# Reshaping a Nanobody Interface on an N-Acetyltransferase

The target is an N-acetyltransferase from Gammaproteobacteria, or possibly one domain of it: MIRPYHPTDSDALLDLWLRASLQAHDFVPETFWYEQLPAMRELYLPQAETLVLEEQGQVLGFASLHEQRLAALFVSPDAQGRGLGSQLLDETKRRRNRLELGVYRANTRAVAFYRAGGFVTLDETRDPHTGQPELTMCWSRQ

The binder is a nanobody, a single antibody domain that reaches its target mainly through three variable loops, the CDRs. The first template is: DVQLQESGGGLVQAGGSLRLSCAASGSVSSLFAMGWWRQAPGKEREFVARIETDGVTYLADSVKGRFTISIDSAENTLALQMNRLKPEDTAVYYCFAVNFRNYWGQGTQVTVSS

The predicted pose of the binder on its target:
Amino acid sequence: MIRPYHPTDSDALLDLWLRASLQAHDFVPETFWYEQLPAMRELYLPQAETLVLEEQGQVLGFASLHEQRLAALFVSPDAQGRGLGSQLLDETKRRRNRLELGVYRANTRAVAFYRAGGFVTLDETRDPHTGQPELTMCWSRQ
Amino acid sequence: DVQLQESGGGLVQAGGSLRLSCAASGSVSSLFAMGWWRQAPGKEREFVARIETDGVTYLADSVKGRFTISIDSAENTLALQMNRLKPEDTAVYYCFAVNFRNYWGQGTQVTVSS
């Protein structure tokens, strides 16, 4: 079930975000992800429209939107390979006519996921947090 | 949308000082952080300094004790005070800002002669 985020979800969501980020980004120092937790809790989550994917009271994934940006999409490492990411992505597409995101070039699984989801690469820059090459990808409703 | 404009670069002797500025305009009230990266010829871009909206600062080990980062929130202007400059500080310095999007300036050249 996909439902709106509530502030009481913050601990579960941030734990999922941290575990998924560490798994997907072995090319980024672990300390970066721990340092981002306060900003995620205090700056990003309060200002984003966040959707939570839940099963039997357990948060298994989330996606965050701000204006036309897909700012985050994460699935629990324990729940990957079940199509949950595609369910979250489809729900974000129902809420927007256009989505734009950043994804690290080195995260080839995520790049392939968004490409299969109809996103095309617009540009490549450097992420100012990590210095890693980052693709800007875009999807538009036809 | 946020636009960034760097200024204050130039040529300086080793041991000297420069102050870089980065003026932010547009949707600046939503910024989470601002900072600086630099790129020397033939090298990868490297982190220099960052300041977050709560005032917490981060500096690269190579510049700690020599560089100071600050922000004038009334003018939305980021500053980097660079003291005791060394030839290895020679680079193009890029201002950045972040919210849900990433913004980069066009860069300003700093050249430190020996």

Both chains are numbered sequentially from their first residue, so the nanobody numbers do not follow an antibody scheme. Every structure and binding effect described here is computed, not measured, and any of them could be mistaken.

## The site

The starting nanobody sits where a helix, several strands and a loop of the target come together. The helix offers Leu43, Tyr44 and Gln47, followed by Ala48, with the acidic Glu35 further along. The strands contribute His66, Arg69, Ala71, Arg126 and Glu134, and a loop presents Pro128 and His129. The surface therefore mixes greasy patches with charges of both signs.

In the starting model, the binder's CDR3 does much of the work. Its Phe100 packs against target residues Tyr44, Gln47, Ala48, His66 and Ala71, while its backbone hydrogen-bonds to Arg69. Binder Phe96, Val98 and Asn102 meet Pro128. Framework residues Trp37 and Trp104 also reach the Pro128 region, and binder Glu44 forms a salt bridge with target Arg126.

Each mutant below is compared with the template, meaning the best design so far. A mutant replaces the template only when it is predicted to bind better.

## Asparagine 99 to lysine with phenylalanine 100 to histidine

This mutant changes two neighbours in CDR3, asparagine 99 to lysine and phenylalanine 100 to histidine. Predicted affinity is far lower, and the template stays. In the template, Asn99 has no steady contact with the target, whereas Phe100 fills the greasy and aromatic surroundings of Tyr44, Ala48 and Ala71. The mutant has no reliably modelled placement, so its new contacts cannot be read. Histidine is smaller and more polar than phenylalanine, which probably suits this pocket less well, but the lysine may share the blame.

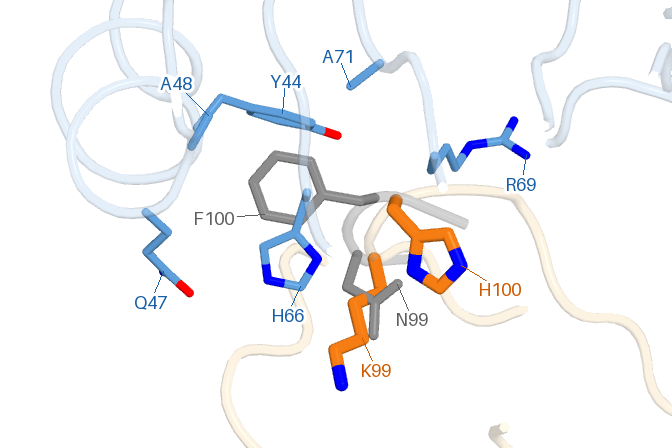
Asparagine 99 to lysine and phenylalanine 100 to histidine, laid onto the template's pose, with the old side chains gray, the new ones orange and target residues including Tyr44, Gln47, His66 and Arg69 blue. Only one of the repeated predictions is pictured each time, with dashes for its possible hydrogen bonds; only those that persist from model to model count as bonds in the text.

## Arginine 50 to histidine with phenylalanine 100 to tyrosine

Here arginine 50 in CDR2 becomes histidine, and phenylalanine 100 becomes tyrosine. The modelled interaction gets much weaker, so the template is kept. Arg50 makes only slight contact with target Glu35 and His129, while Phe100 is buried among several target residues. Tyrosine keeps the aromatic ring but adds a polar hydroxyl, which may be unwelcome in a mostly greasy setting. The model does not settle on a dependable pose, and the pair leaves each substitution's share unknown.

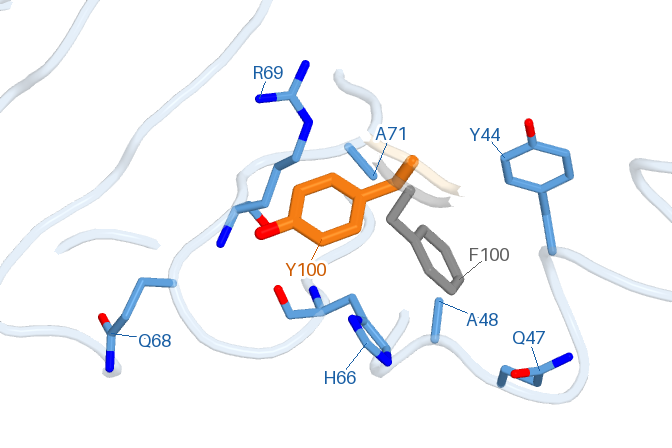
Phenylalanine 100 to tyrosine, laid onto the template's pose, near target residues Tyr44, Gln47, His66 and Arg69.

## Asparagine 102 to leucine

A single CDR3 substitution, asparagine 102 to leucine, makes predicted affinity far lower. The template does not change. Asn102 packs against target Pro128 and hydrogen-bonds to Glu134. Leucine could still offer a greasy surface to the proline, but its side chain cannot form hydrogen bonds. Losing that polar partner beside an acidic residue is a likely reason for the drop, although the mutant's own pose is too uncertain to confirm it.

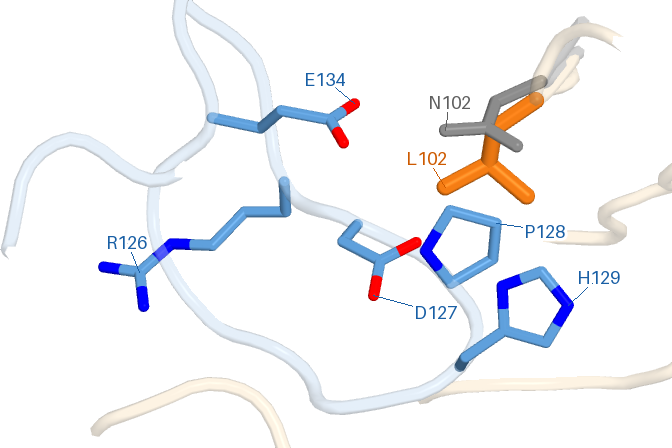
Asparagine 102 to leucine, laid onto the template's pose, near target residues Arg126, Pro128 and Glu134.

## Phenylalanine 100 to tyrosine with arginine 101 to tyrosine

Two adjacent CDR3 residues, phenylalanine 100 and arginine 101, both become tyrosine. The result is a much weaker modelled interaction, and the template carries on unchanged. Arg101 is in a mixed position: it packs on target Arg69, whose like charge should repel it, yet it also forms a salt bridge with target Glu100. Phe100 has its usual packed environment. Without a trustworthy pose for the mutant, the loss cannot be divided between the two, though the added hydroxyl at position 100 again may fit poorly among greasy neighbours.

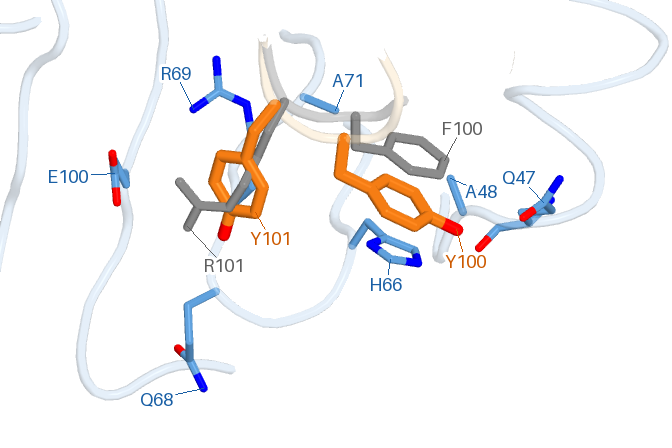
Phenylalanine 100 to tyrosine and arginine 101 to tyrosine, laid onto the template's pose, near target residues His66, Arg69 and Glu100.

## Phenylalanine 100 to leucine

This mutant carries one substitution, phenylalanine 100 to leucine, and its predicted affinity is far lower. The template remains in place. Because nothing else changes, this is the clearest test of position 100. Leucine is greasy too, but it is smaller and has no aromatic ring. It probably fills the space beside Tyr44, Gln47, Ala48, His66 and Ala71 less completely. Greasiness alone does not appear to be enough here, although no confident model shows where the leucine would settle.

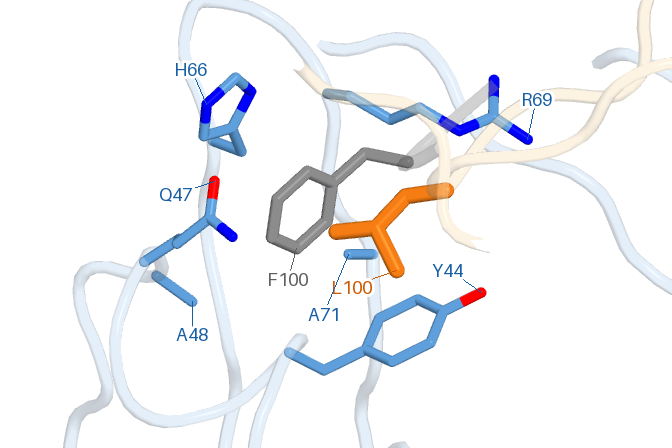
Phenylalanine 100 to leucine, laid onto the template's pose, near target residues Tyr44, Gln47, His66 and Ala71.

## Threonine 57 to isoleucine

Threonine 57, in CDR2, becomes isoleucine. The modelled interaction gets stronger, and this mutant becomes the new template. Neither the old side chain nor the new one has a steady contact with the target, so the contacts do not explain the gain. An indirect effect within the binder is possible, but nothing here demonstrates one.

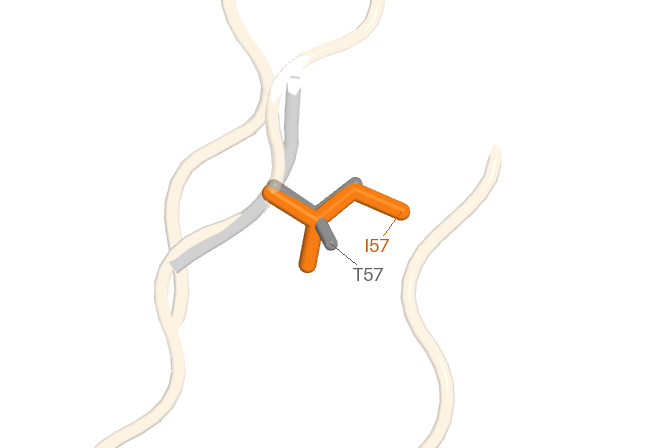
Threonine 57 to isoleucine, with no target residue close enough to be drawn.

## Tyrosine 58 to histidine with phenylalanine 100 to tyrosine

Starting from the template with Ile57, this mutant changes tyrosine 58 in CDR2 to histidine and phenylalanine 100 to tyrosine. Predicted affinity falls steeply, and the template is retained. Tyr58 only grazes target Glu35, while Phe100 still has its broad packing and its backbone hydrogen bond to Arg69. The more polar ring at position 100 is a plausible contributor, but the histidine cannot be cleared. No pose is secure enough to show what either new residue does.

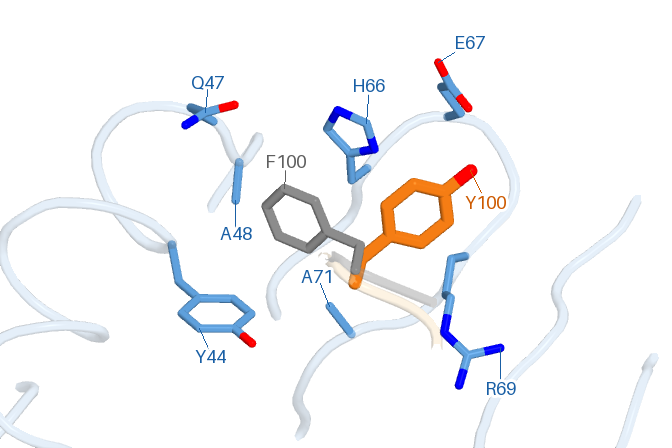
Phenylalanine 100 to tyrosine, laid onto the template's pose, near target residues Tyr44, Gln47, His66 and Arg69.

## Phenylalanine 32 to tryptophan with phenylalanine 96 to lysine

Phenylalanine 32 in CDR1 becomes tryptophan, and phenylalanine 96 in CDR3 becomes lysine. This pair is predicted to bind far less well, leaving the template as it was. Binder Phe32 packs on target Leu43, Tyr44 and Gln47, and binder Phe96 packs on Pro128. Lysine replaces a greasy ring with a flexible charged chain, a doubtful partner for proline, while tryptophan is bulkier than the phenylalanine it replaces. Either change could do harm, and the model gives no firm placement that would separate them.

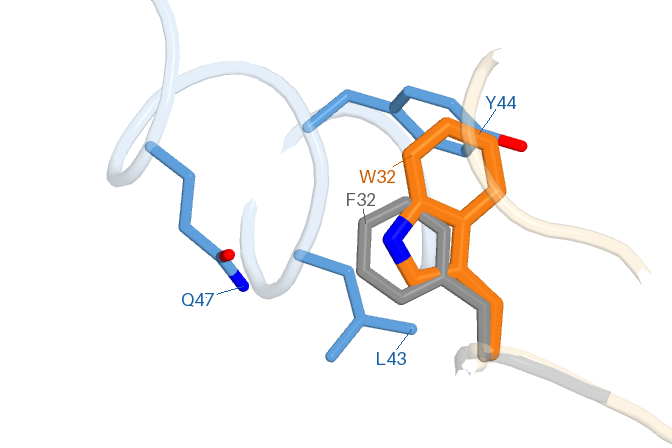
Phenylalanine 32 to tryptophan, laid onto the template's pose, near target residues Leu43, Tyr44 and Gln47.

## Phenylalanine 32 to tryptophan with phenylalanine 100 to asparagine

Tryptophan again replaces phenylalanine 32, this time alongside phenylalanine 100 to asparagine. The modelled interaction is much weaker than the template's, so the template stands. Both original rings lie against the target's helix, where Tyr44 and Gln47 touch each of them. Asparagine is small and polar, so it probably cannot replace the packing that Phe100 supplies. Tryptophan's part remains unresolved, since the mutant lacks a confident pose and position 32 is not tested alone.

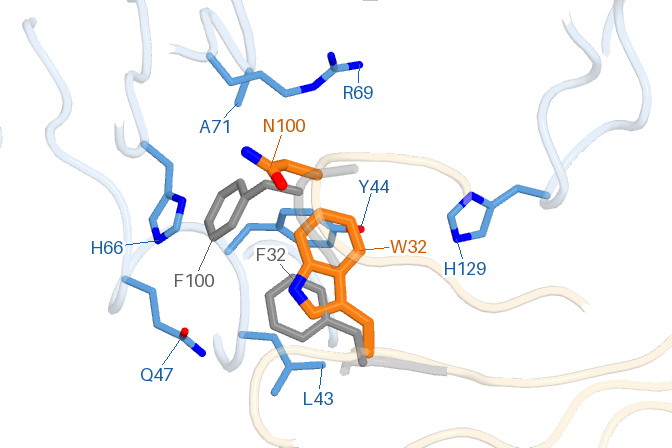
Phenylalanine 32 to tryptophan and phenylalanine 100 to asparagine, laid onto the template's pose, near target residues Leu43, Tyr44, Gln47 and Arg69.

## Asparagine 99 to isoleucine

Asparagine 99 to isoleucine is the only substitution in this mutant. Its predicted affinity is far lower, and the template is not replaced. In the current template, the backbone of Asn99 hydrogen-bonds to target Tyr44. Isoleucine also has a backbone able to make such a bond, so the lost side chain does not by itself account for the result. The new pose is unreliable, and the cause stays open.

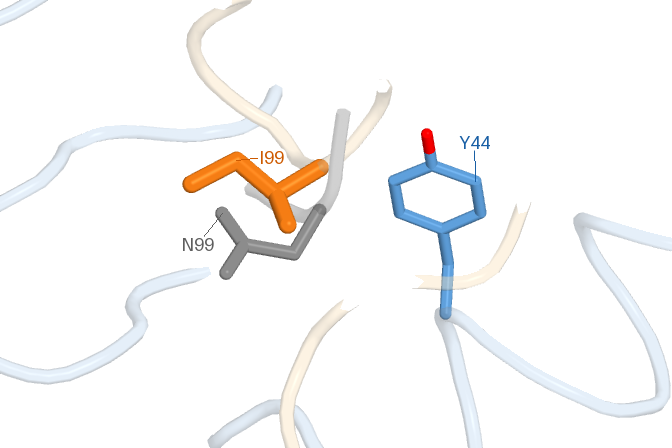
Asparagine 99 to isoleucine, laid onto the template's pose, near target residue Tyr44.

## Phenylalanine 32 to tyrosine with phenylalanine 100 to tyrosine

Both phenylalanine 32 and phenylalanine 100 become tyrosine. Together they give a far weaker predicted interaction, and the template goes forward unaltered. Each substitution keeps a ring and adds a hydroxyl. Phe32 touches target Leu43, Tyr44 and Gln47; Phe100 shares the last two and also reaches Ala48, His66 and Ala71. Extra polarity in these packed places may be costly, but the mutant has no well-supported pose and does not reveal which tyrosine matters more.

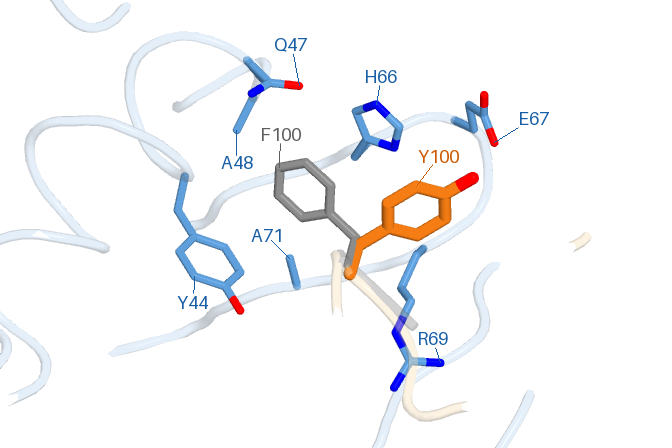
Phenylalanine 100 to tyrosine, laid onto the template's pose, near target residues Tyr44, Gln47, His66 and Arg69.

## Tyrosine 58 to arginine

Tyrosine 58 alone becomes arginine. Predicted affinity is far lower, and the template keeps its place. This is a useful puzzle, because the contact itself looks better: Tyr58 hardly meets target Glu35, whereas Arg58 is modelled in a salt bridge with it. The contacts therefore do not explain the loss. One possibility is that binder Arg50 already lies near Glu35, making a second positive charge there of little use or even unfavorable.

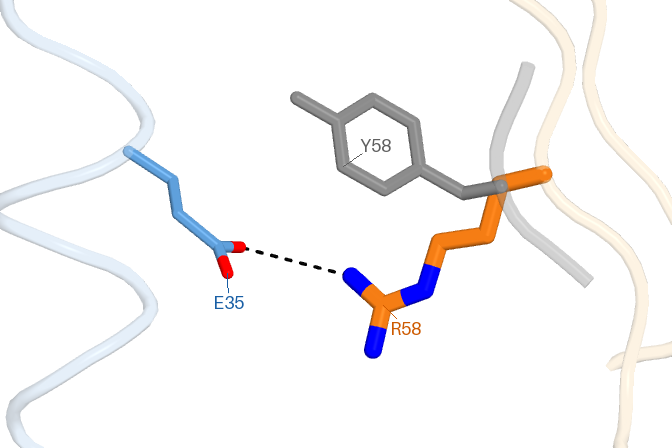
Tyrosine 58 to arginine, near target residue Glu35.

## Tyrosine 58 to asparagine with arginine 101 to asparagine

Tyrosine 58 and arginine 101 both become asparagine. The modelled interaction gets stronger, and this mutant becomes the template. At position 58, a slight touch on target Glu35 gives way to no steady contact. At position 101, the salt bridge with target Glu100 disappears, but so does the like-charge clash with Arg69, which now receives a hydrogen bond from the neutral asparagine's side of the interface. Relief of that repulsion is a reasonable explanation, though the two substitutions arrive together and neither can claim the gain.

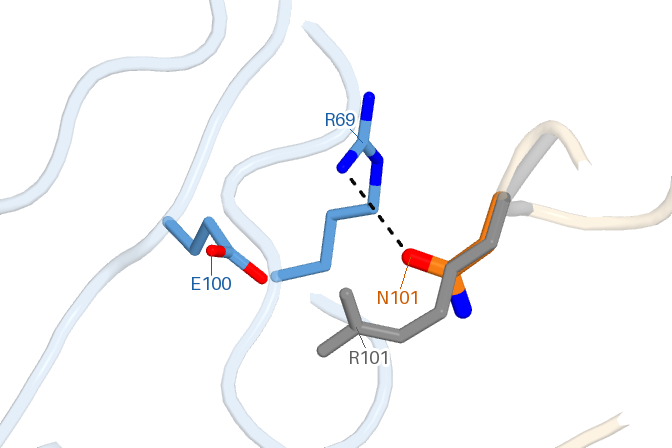
Arginine 101 to asparagine, near target residues Arg69 and Glu100.

## Threonine 53 to glutamine with asparagine 99 to tyrosine

Threonine 53 in CDR2 becomes glutamine, and asparagine 99 in CDR3 becomes tyrosine. Predicted affinity is higher, so this mutant takes over as the template. Thr53 has no steady target contact, but Gln53 packs on Ala39 and Leu43. Asn99 has its backbone hydrogen bond to Tyr44; Tyr99 instead hydrogen-bonds to Gln47 and packs on Gln47 and His66.

The binder also shifts its pose. Ser30 gains packing on target Leu43, Ala33 on His129 and Trp37 on Arg126, while Phe32 loses Gln47, Trp37 loses Thr130 and Val98 loses Pro128. The longer glutamine and the aromatic, partly polar tyrosine probably offer more contact surface, but their separate effects are unknown.

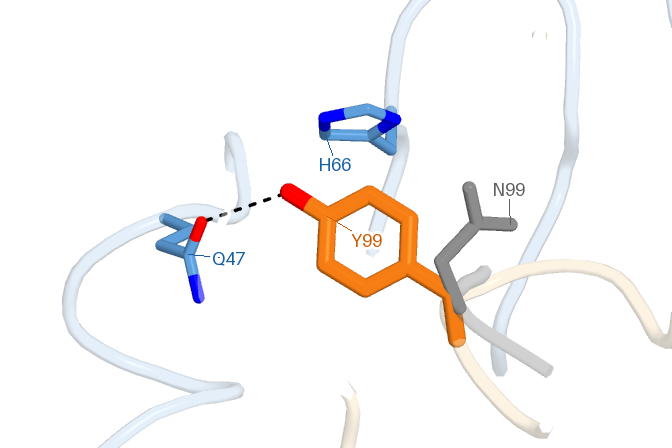
Asparagine 99 to tyrosine, near target residues Gln47 and His66.

## Alanine 33 to leucine with asparagine 58 to lysine

Alanine 33 in CDR1 becomes leucine, and asparagine 58 becomes lysine. The modelled interaction gets far weaker, and the template is left intact. Before the change, Ala33 packs on target His129, and Asn58 now hydrogen-bonds to Glu35 in the shifted pose. Leucine may be too bulky for the place alanine occupies, and lysine brings a positive charge to position 58. With no confident pose for the pair, neither explanation can be isolated.

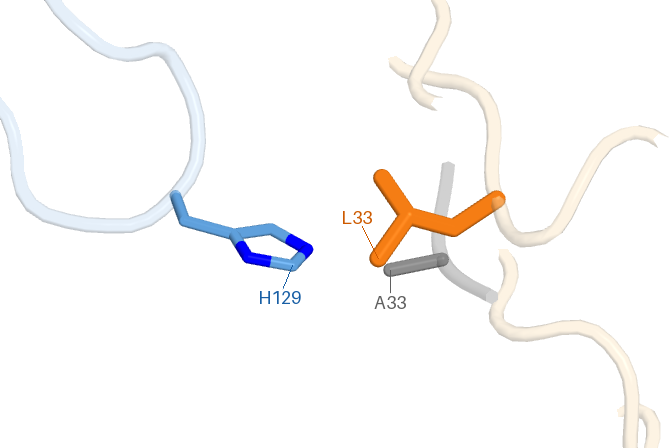
Alanine 33 to leucine, laid onto the template's pose, near target residue His129.

## The final design

The best design is the mutant that adds Gln53 and Tyr99 to a template already carrying Ile57, Asn58 and Asn101. Its predicted affinity is far higher than that of the starting nanobody, and its interface is modelled with confidence: DVQLQESGGGLVQAGGSLRLSCAASGSVSSLFAMGWWRQAPGKEREFVARIEQDGVINLADSVKGRFTISIDSAENTLALQMNRLKPEDTAVYYCFAVYFNNYWGQGTQVTVSS

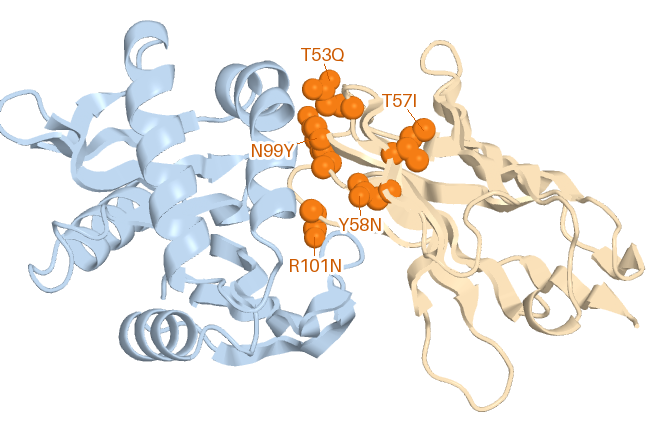
The whole final complex, with the target pale blue, the binder pale orange and the side chains that differ from the start shown as orange spheres.

## What this target wants from a binder

The predictions favor keeping phenylalanine at binder position 100, packed among target Tyr44, Gln47, Ala48, His66 and Ala71. Leucine fails there on its own; tyrosine, histidine and asparagine fail only in combinations, so the case against them is less direct. Phenylalanine at position 32 also looks worth keeping against Leu43 and Tyr44, though its replacements are never tested alone.

Next to that anchor, position 99 seems to suit a tyrosine that can both pack and hydrogen-bond near Gln47 and His66. Its gain comes together with Gln53, which packs on Ala39 and Leu43. Isoleucine at 99 is predicted to be harmful by itself.

Near the target's charges, matching matters, but a salt bridge is no guarantee. Asparagine at 102 is favored over leucine, and in the final model it hydrogen-bonds to Asp127. Asparagine at 101 avoids placing a positive charge beside Arg69, with the caution that it arrives with Asn58. At 58, asparagine hydrogen-bonds to Glu35 in the final model, whereas arginine is predicted to hurt despite its salt bridge, and lysine fares badly in a pair. Arg50 already supplies a positive partner for Glu35.

Around Pro128 and His129, the final model relies on Phe96, Val98, Trp37, Trp104 and the small Ala33, while Glu44 pairs with Arg126. The predictions give no reason to disturb these residues, but most are never varied, and the changes at 33 and 96 are tested only in pairs. Finally, Ile57 is favored without touching the target, a reminder that contacts alone do not account for every predicted gain.